# Side-chain changes in a minibinder against ribosomal protein bL21

The target was the large ribosomal subunit protein bL21 from Bacteroidota.

Target sequence: MFAIVDIAGQQFKVKQNDSLFVHRLQGNPGDSVQPKVLMTSNGGSLNMNGSVQAEIMEHLQGDKVITFHKKRRKGYTKKIGHREALTKIRITSLA

Starting binder sequence: SEEEEEEEDDENFEWNEESEKMYKKARRDLDALIEKAKGDPEMAATLRELRKYGKKAKDNPKKMKKFRIAVKAFKTIMAD

Folding the sequences together gives this model.
């Protein structure tokens, strides 16, 4: 059984007990969260109304690509080295 | 809630050229994903069920949106 979830703008295929790194979530290590579920699949049977429970494990910083803003806005060209704020979560249950 | 709200676009949805174009693109992507998943029976079966969902969703803008989002999600996930 797996689920497709949307967490902070990113999509993941997850199974129970998976750990994954997502864009920074609000909350503290040990907190439970319910990601937005796009679908679940149980042995190939689709459910568009499934649910997922996860736990926040830690917050950290990851590697980041510096991107140029292509819009021609005045005073924009900011090339600040942004490290992506990340949260590690563990999938505790799927239904 | 939607029943009391005046859903301007959702209530009087008309399938137009843009709707057809978006569905066709999502469907092309989905068919390619099904081919890519032929070594994974569970994934392939899931994607075929999603294809059936999308066909039934053509006259429901909310379901069509869910369909397109799901296809896009799979495309992103399976690209790597």
């Amino acid at each position: 059984m797996f689920a497709i979830v949307d967490i902070a703008g990113q999509q993941f295929k997850v199974k129970q007990n998976d750990s994954l790194f997502v864009h920074r979530l609000q909350g503290n290590p040990g907190d439970s969260v319910q990601p937005k579920v796009l679908m679940t699949s149980n042995g190939g049977s689709l459910n568009m109304n499934g649910s997922v429970q996860a736990e926040i494990m830690e917050h950290l910083q990851g590697d980041k690509v510096i991107t140029f803003h292509k819009k021609r806005r005045k005073g924009y060209t900011k090339k600040i080295g942004h490290r992506e704020a990340l949260t590690k979560i563990r999938i505790t249950s799927l239904a | 809630s939607e029943e009391e709200e005046e859903e301007e676009d959702d209530e009087n949805f008309e399938w137009n050229e843009e709707s057809e174009k978006m569905y066709k693109k999502a469907r092309r992507d989905l068919d390619a994903l099904i081919e890519k998943a032929k070594g994974d029976p569970e994934m392939a079966a899931t994607l075929r069920e999603l294809r059936k969902y999308g066909k039934k969703a053509k006259d429901n803008p909310k379901k069509m949106k869910k369909f397109r989002i799901a296809v896009k999600a799979f495309k992103t996930i399976m690209a790597d």

All structures and effects on binding are a prediction model's presumably reasonable estimates, and none was measured.

## Round 1

The binder received isoleucine in place of Ala45, in helix 3, and arginine in place of Ala73, in helix 4. Ala45 had grazed the target's Gly44, and Ala73 had rested against its Gln11.

The pair came out behind in the prediction. Ile45 met target Gly44 and Arg73 added target Leu38, but the binder's Thr46 and Ile77 lost target Met39 and Phe12, respectively. The added bulk may have displaced these neighbours.

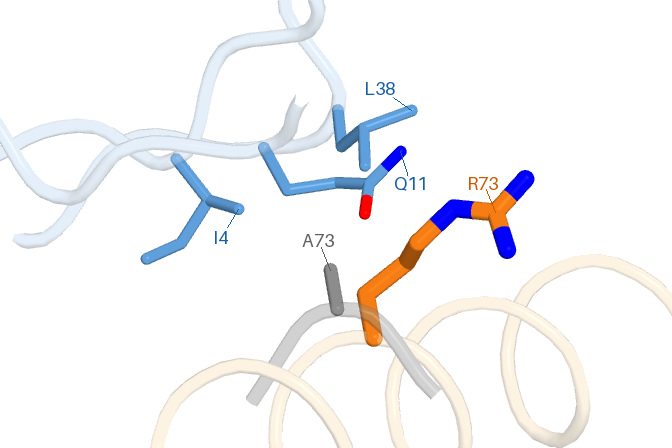
Arginine (orange) in place of Ala73 (gray), with target Ile4, Gln11 and Leu38 in blue. Throughout, dashed lines are the polar contacts of just the one model drawn; the text goes by what most predictions agree on, which may be fewer bonds.

## Round 2

Helix 4 took tyrosine in place of Phe74 and aspartate in place of Ile77. On the target's strands, Phe74 had touched Phe2, Ile4 and Met39, and Ile77 had covered Ile4, Gln11, Phe12 and Lys13.

These changes were predicted to be damaging. Tyr74 kept the old ring's partners, whereas Asp77 retained only target Lys13, now with a salt bridge. That charge pair probably could not repay the lost nonpolar packing.

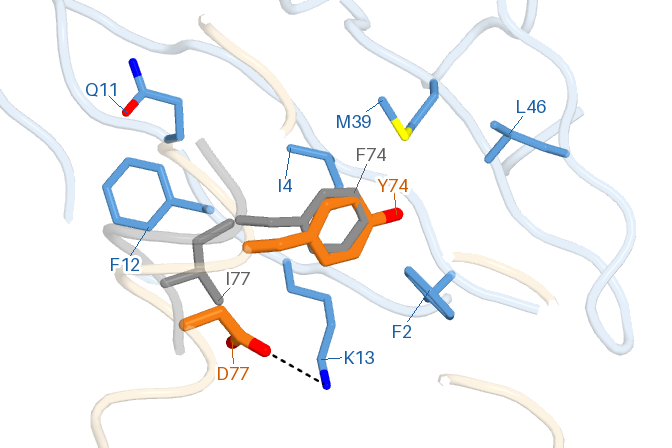
Tyrosine in place of Phe74 and aspartate in place of Ile77, near target Phe2, Ile4, Lys13 and Met39.

## Round 3

Valine was put in place of both Ala73, which adjoined target Gln11, and Ile77, which spanned target Ile4 and Gln11 through Lys13.

The prediction placed this variant behind the parent sequence. Val73 gained target Ile4, but Val77 held only target Lys13, and binder Ile69 left target Leu38. A branched residue at 73 may have shifted helix 4, although the changes were not separated here.

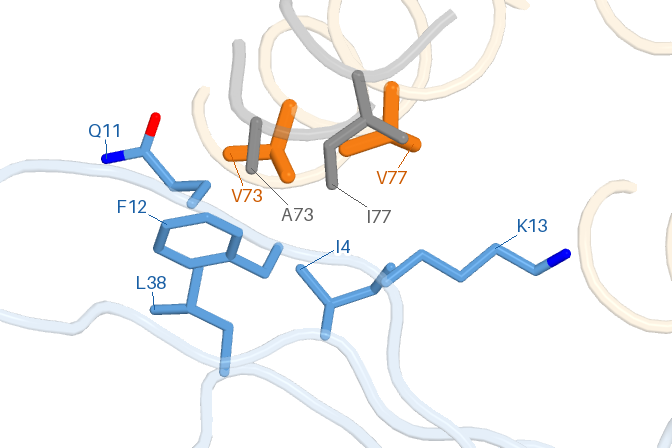
Valine in place of Ala73 and Ile77, with target Ile4, Gln11, Phe12 and Lys13.

## Round 4

This round tested phenylalanine in place of Glu49, in helix 3, and tyrosine in place of Ile69, in helix 4. The original residues had lain against the target's Leu46 and Leu38, respectively.

The design came out behind in the prediction. Phe49 added target Ser45 and Tyr69 hydrogen-bonded to target Asp6, while binder Thr46 lost target Met39. These contacts did not clearly explain the setback.

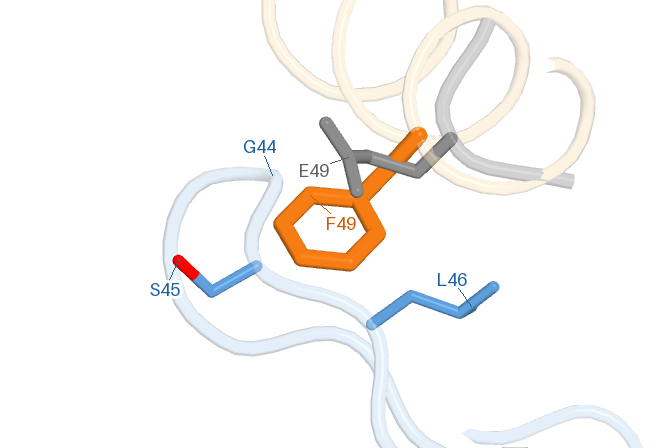
Phenylalanine in place of Glu49, beside target Gly44, Ser45 and Leu46.

## Round 5

Proline went in place of Phe74 and glycine in place of Ile77. Together, the old side chains had covered target Phe2, Ile4, Met39 and Gln11 through Lys13.

The combination was predicted to be severely damaging. Pro74 only brushed target Ile4, and Gly77 had no lasting partner. Both residues also tend to destabilize helices, which probably compounded the loss of packing.

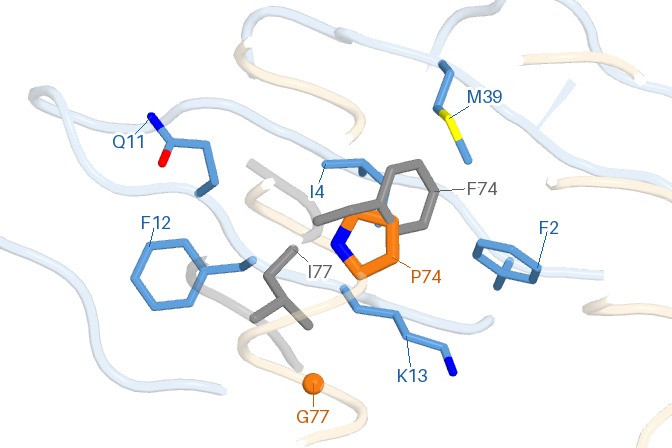
Proline in place of Phe74 and glycine in place of Ile77, with target Phe2, Ile4, Lys13 and Met39.

## Round 6

The changes were leucine in place of Glu42, in helix 3, and histidine in place of Lys66, in helix 4. Glu42 had touched target Phe2 and hydrogen-bonded to the backbone of target Gly43; Lys66 had bonded to that of target Met48.

Together they were predicted to be tolerated, but were not retained. Leu42 kept only nonpolar contact with target Gly43, while His66 leaned on target Met48 and bonded to the target's Leu38 backbone. Gains and losses may have cancelled.

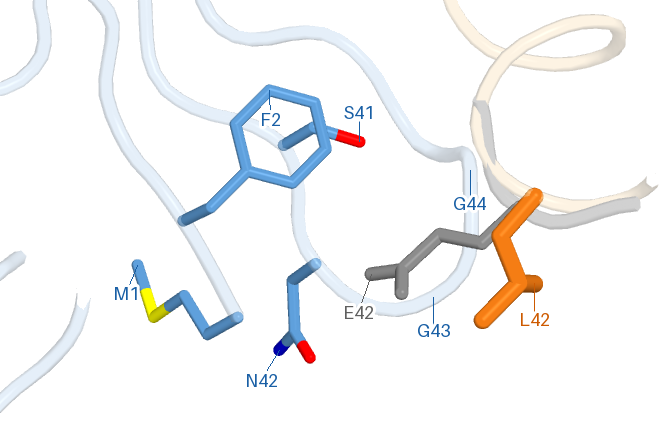
Leucine in place of Glu42, near target Phe2 and Gly43.

## Round 7

Helix 3 received arginine in place of Glu42, the partner of target Phe2 and Gly43, and methionine in place of Leu50, a neighbour of target Leu46.

This variant fell behind in the prediction. Met50 extended to target Met39 and Met48, but Arg42 merely skimmed the target's Gly43–Gly44 loop, and binder Thr46 lost target Met39. Looser seating of helix 3 possibly outweighed the methionine's reach.

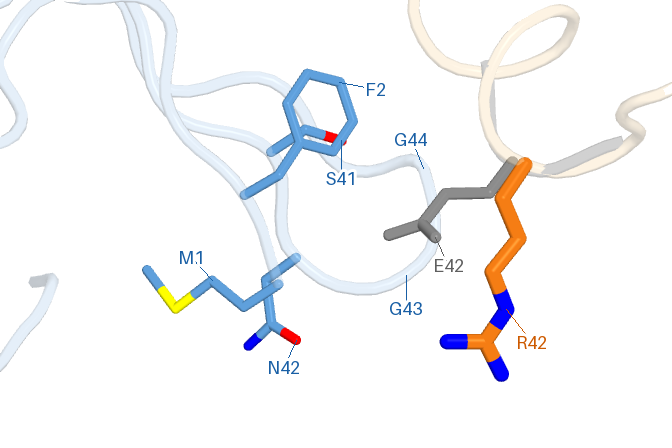
Arginine in place of Glu42, with target Phe2, Gly43 and Gly44.

## Round 8

Serine was tried in place of Glu49, which touched target Leu46, with leucine in place of Ile69, which touched target Leu38.

The prediction came out about level, and the parent sequence stayed. Ser49 kept target Leu46 and hydrogen-bonded to the backbone of target Gly44, perhaps offsetting Leu69's fainter contact with target Leu38.

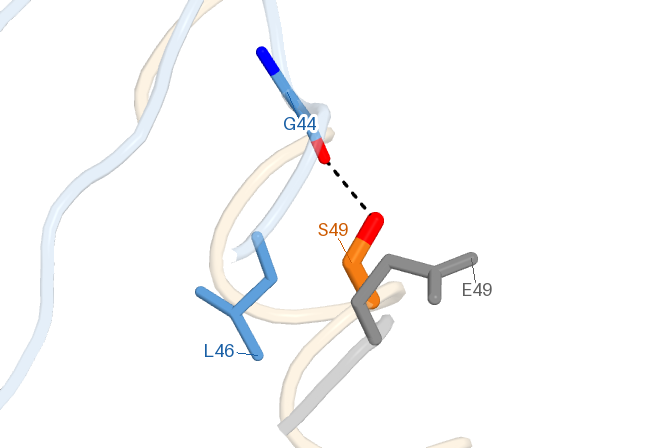
Serine in place of Glu49, beside target Gly44 and Leu46.

## Round 9

Helix 4 took tryptophan in place of Phe74 and arginine in place of Thr76. Phe74 had sat against target Phe2, Ile4 and Met39, while Thr76 had scarcely reached target Gln11.

The pair came out ahead in the prediction and entered the parent sequence. Trp74 kept the old partners and added target Lys13, and Arg76 hydrogen-bonded to target Gln11, although binder Met43 lost target Phe2. The broader ring, the longer polar side chain or both could have been responsible.

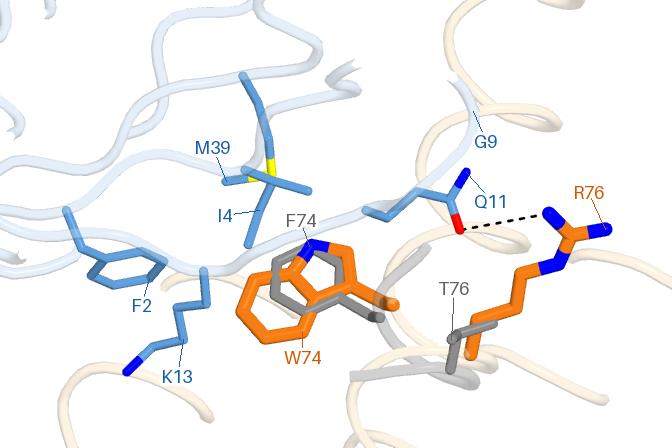
Tryptophan in place of Phe74 and arginine in place of Thr76, with target Phe2, Ile4, Gln11, Lys13 and Met39.

## Round 10

Leucine was introduced in place of Tyr53, in helix 3, and histidine in place of Ala73. Their predecessors had contacted target Met48 and Gln11, respectively.

The prediction put the design far behind its new parent. Both contacts survived and His73 added target Leu38, but the binder's Leu50, Lys66 and Ile69 lost the target's Met48, Asn49 and Leu38, respectively. Crowding at 73 or removal of the tyrosine ring may have unsettled this region.

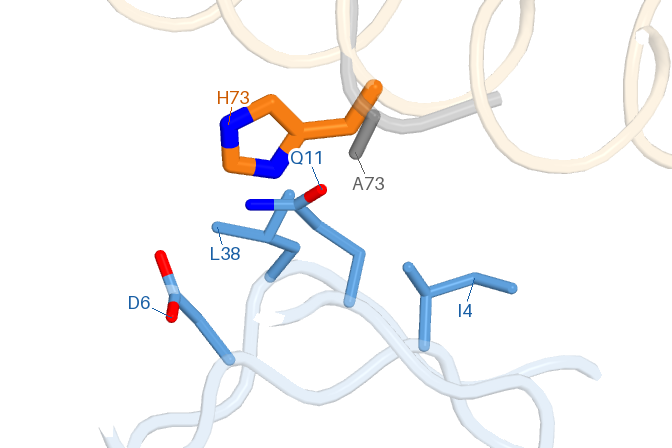
Histidine in place of Ala73, among target Ile4, Asp6, Gln11 and Leu38.

## Round 11

The binder received arginine in place of Lys66, which in this parent hydrogen-bonded to target Asn49, and glutamine in place of the terminal Asp80, which had no persistent target partner.

These changes were predicted to be advantageous, and both were carried forward. Arg66 lay against target Met48 and bonded to its backbone, although binder Leu50 lost that residue. Gln80 remained unengaged, so arginine seemed the likelier cause, but removing a negative charge could also have helped.

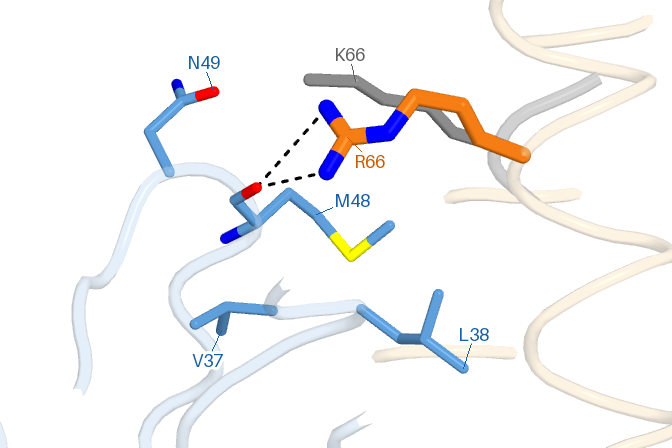
Arginine in place of Lys66, with target Leu38, Met48 and Asn49.

## Round 12

Arginine went in place of Lys65, a helix 4 residue without regular target contact, and valine in place of Ile77, which covered target Ile4 and Gln11 through Lys13.

The pair was predicted to be tolerated and was not kept. Val77 gave up only target Ile4, while binder Thr46 regained target Met39. A smaller branched side chain apparently sufficed.

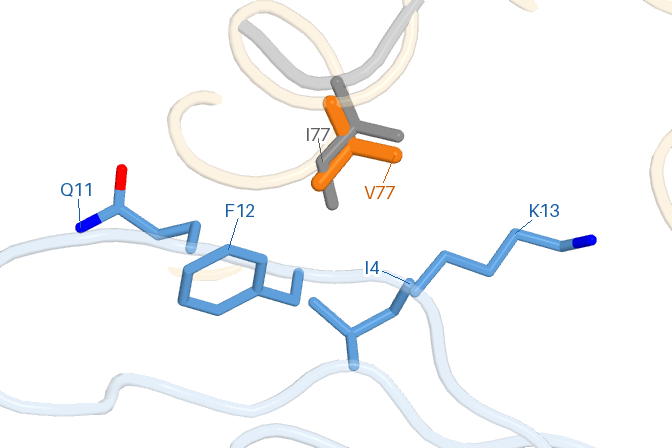
Valine in place of Ile77, facing target Ile4, Gln11, Phe12 and Lys13.

## Round 13

Valine again stood in place of Ile77, over the same target patch, now with alanine in place of Lys36, a helix 2 residue outside the interface.

Neither variant nor parent came out clearly ahead in the prediction, so the parent remained. The contacts shifted as in round 12. This repeated tolerance suggested that Val73 had been the liability in round 3, albeit in a different parent.

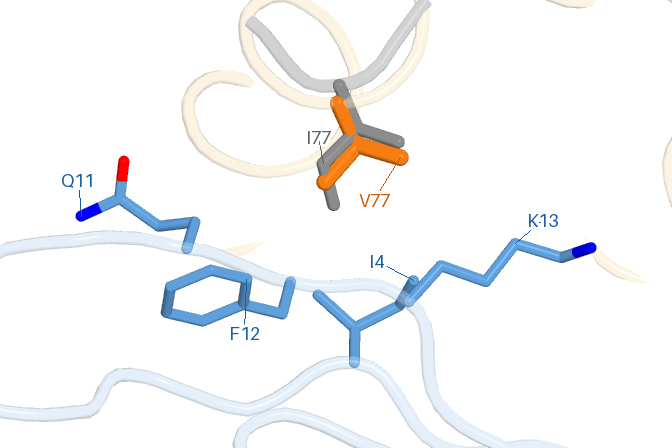
Valine in place of Ile77, with target Ile4 and Gln11 through Lys13.

## Round 14

This round combined glutamine in place of Lys25, in helix 2, with alanine in place of Trp74. Lys25 had no stable target contact, whereas Trp74 covered target Phe2, Ile4 and Met39.

The changes were predicted to be tolerated, though neither was adopted. Ala74 only grazed target Ile4, but binder Met43 and Ala45 settled against target Phe2 and Gly44, respectively. Helix 3 may thus have compensated for the missing ring.

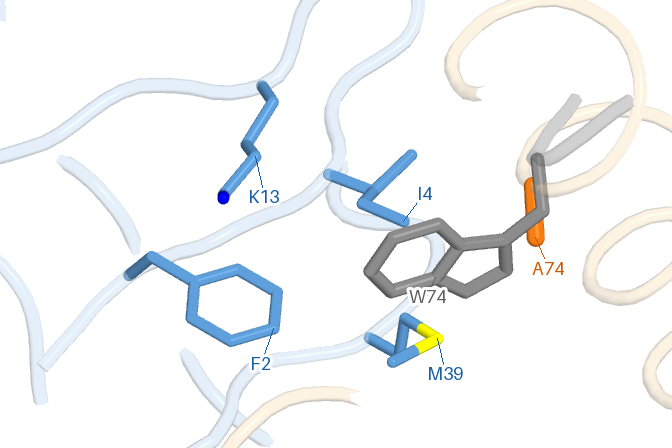
Alanine in place of Trp74, with target Phe2, Ile4, Lys13 and Met39.

## Round 15

Methionine was put in place of both Glu49 and Tyr53. In this parent, Glu49 touched target Leu46 and hydrogen-bonded to its backbone, while Tyr53 rested on target Met48.

The result came out behind in the prediction. Each methionine kept its predecessor's partner, and binder Leu50 gained target Met39, but the hydrogen bond disappeared. That loss, or exchanging a rigid ring for a flexible chain, was a plausible cause.

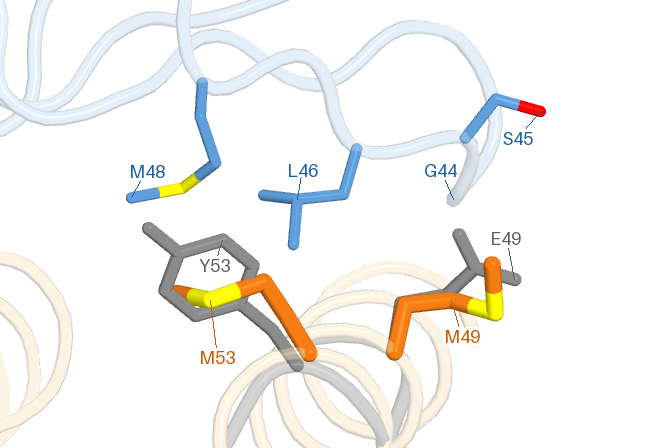
Methionine in place of Glu49 and Tyr53, along target Leu46 and Met48.

## Round 16

The changes were tyrosine in place of Arg66, which held target Met48 through packing and a backbone hydrogen bond, and phenylalanine in place of Trp74, which met target Phe2, Ile4 and Met39.

They were predicted to be strongly damaging. Tyr66 touched target Leu38 and Met48 but bonded to the Leu38 backbone instead, and Phe74 ceded target Phe2 to binder Met43. Since even alanine had been tolerated at 74, replacing Arg66 was probably the greater cost.

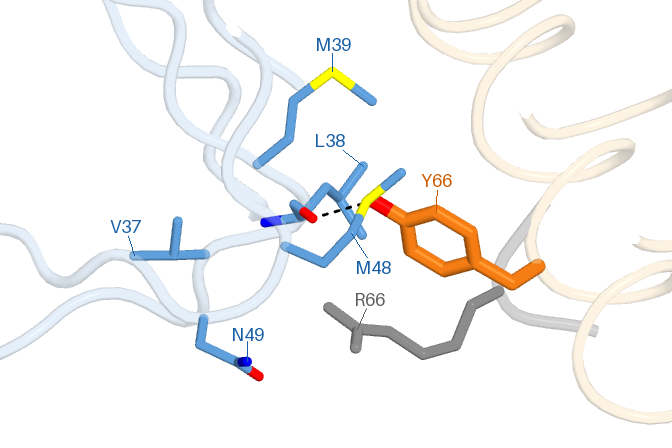
Tyrosine in place of Arg66, near target Leu38, Met48 and Asn49.

## Round 17

Glutamine was tested in place of Ala73, with serine in place of Arg76. Both old residues had engaged target Gln11, the arginine through a hydrogen bond.

The variant came out far behind in the prediction. Both new residues bonded to target Gln11, yet despite gains elsewhere, binder Ile69 lost target Leu38 and binder Ile77 lost target Phe12 and Lys13. Bulk at 73 again appeared to disturb nearby packing.

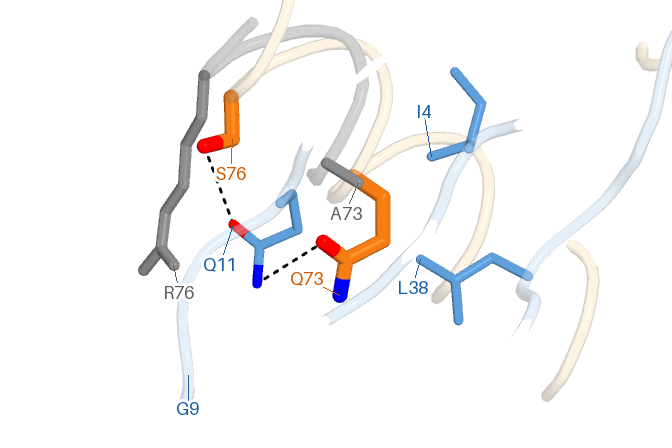
Glutamine in place of Ala73 and serine in place of Arg76, with target Ile4, Gln11 and Leu38.

## Round 18

Helix 3 took leucine in place of Glu42 and tryptophan in place of Glu49. The glutamates had hydrogen-bonded to the target backbone at Gly43 and Leu46, respectively, and Glu42 had also touched target Phe2.

The predicted damage was large. The new residues still touched target Gly43 and Leu46, but both bonds and the Phe2 contact vanished. Leu42 had been tolerated in round 6, so Trp49 or the combined loss of polar anchors was the likelier cause.

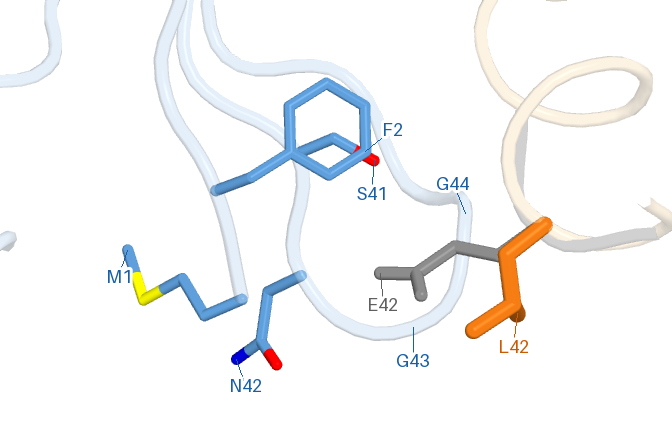
Leucine in place of Glu42, beside target Phe2 and Ser41 through Gly44.

## The resulting design and the target's preferences

The best design arose in round 11 and carried Arg66, Trp74, Arg76 and Gln80. It came out far ahead of the start in the prediction, with a confidently modelled interface.

Final binder sequence: SEEEEEEEDDENFEWNEESEKMYKKARRDLDALIEKAKGDPEMAATLRELRKYGKKAKDNPKKMKRFRIAVKAWKRIMAQ

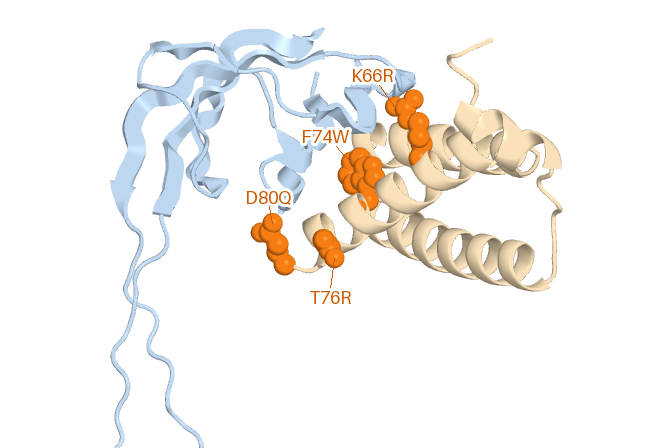
The final complex, with the target pale blue, the binder pale orange and the changed side chains as orange spheres.

In helix 4, the predictions favored a branched nonpolar residue at 77, either isoleucine or valine, over target Gln11 through Lys13, and arginine at 66 against target Met48. They also favored Trp74 over target Phe2, Ile4 and Met39 together with Arg76 bonding to target Gln11, although the ring was dispensable in one variant. Isoleucine or leucine suited position 69, beside target Leu38, and position 73 was best left as alanine.

In helix 3, they favored keeping Tyr53 against target Met48 and hydrogen-bonding side chains at 42 and 49, directed at the target backbone. The binder's Thr46, never varied, bonded to target Ser41.

The predictions argued against larger residues at 73, bulky nonpolar residues at 49, tyrosine at 66, aspartate at 77 and helix breakers in helix 4, although each inference rested on paired changes. New contacts often failed to help when established packing or hydrogen bonds were lost with them.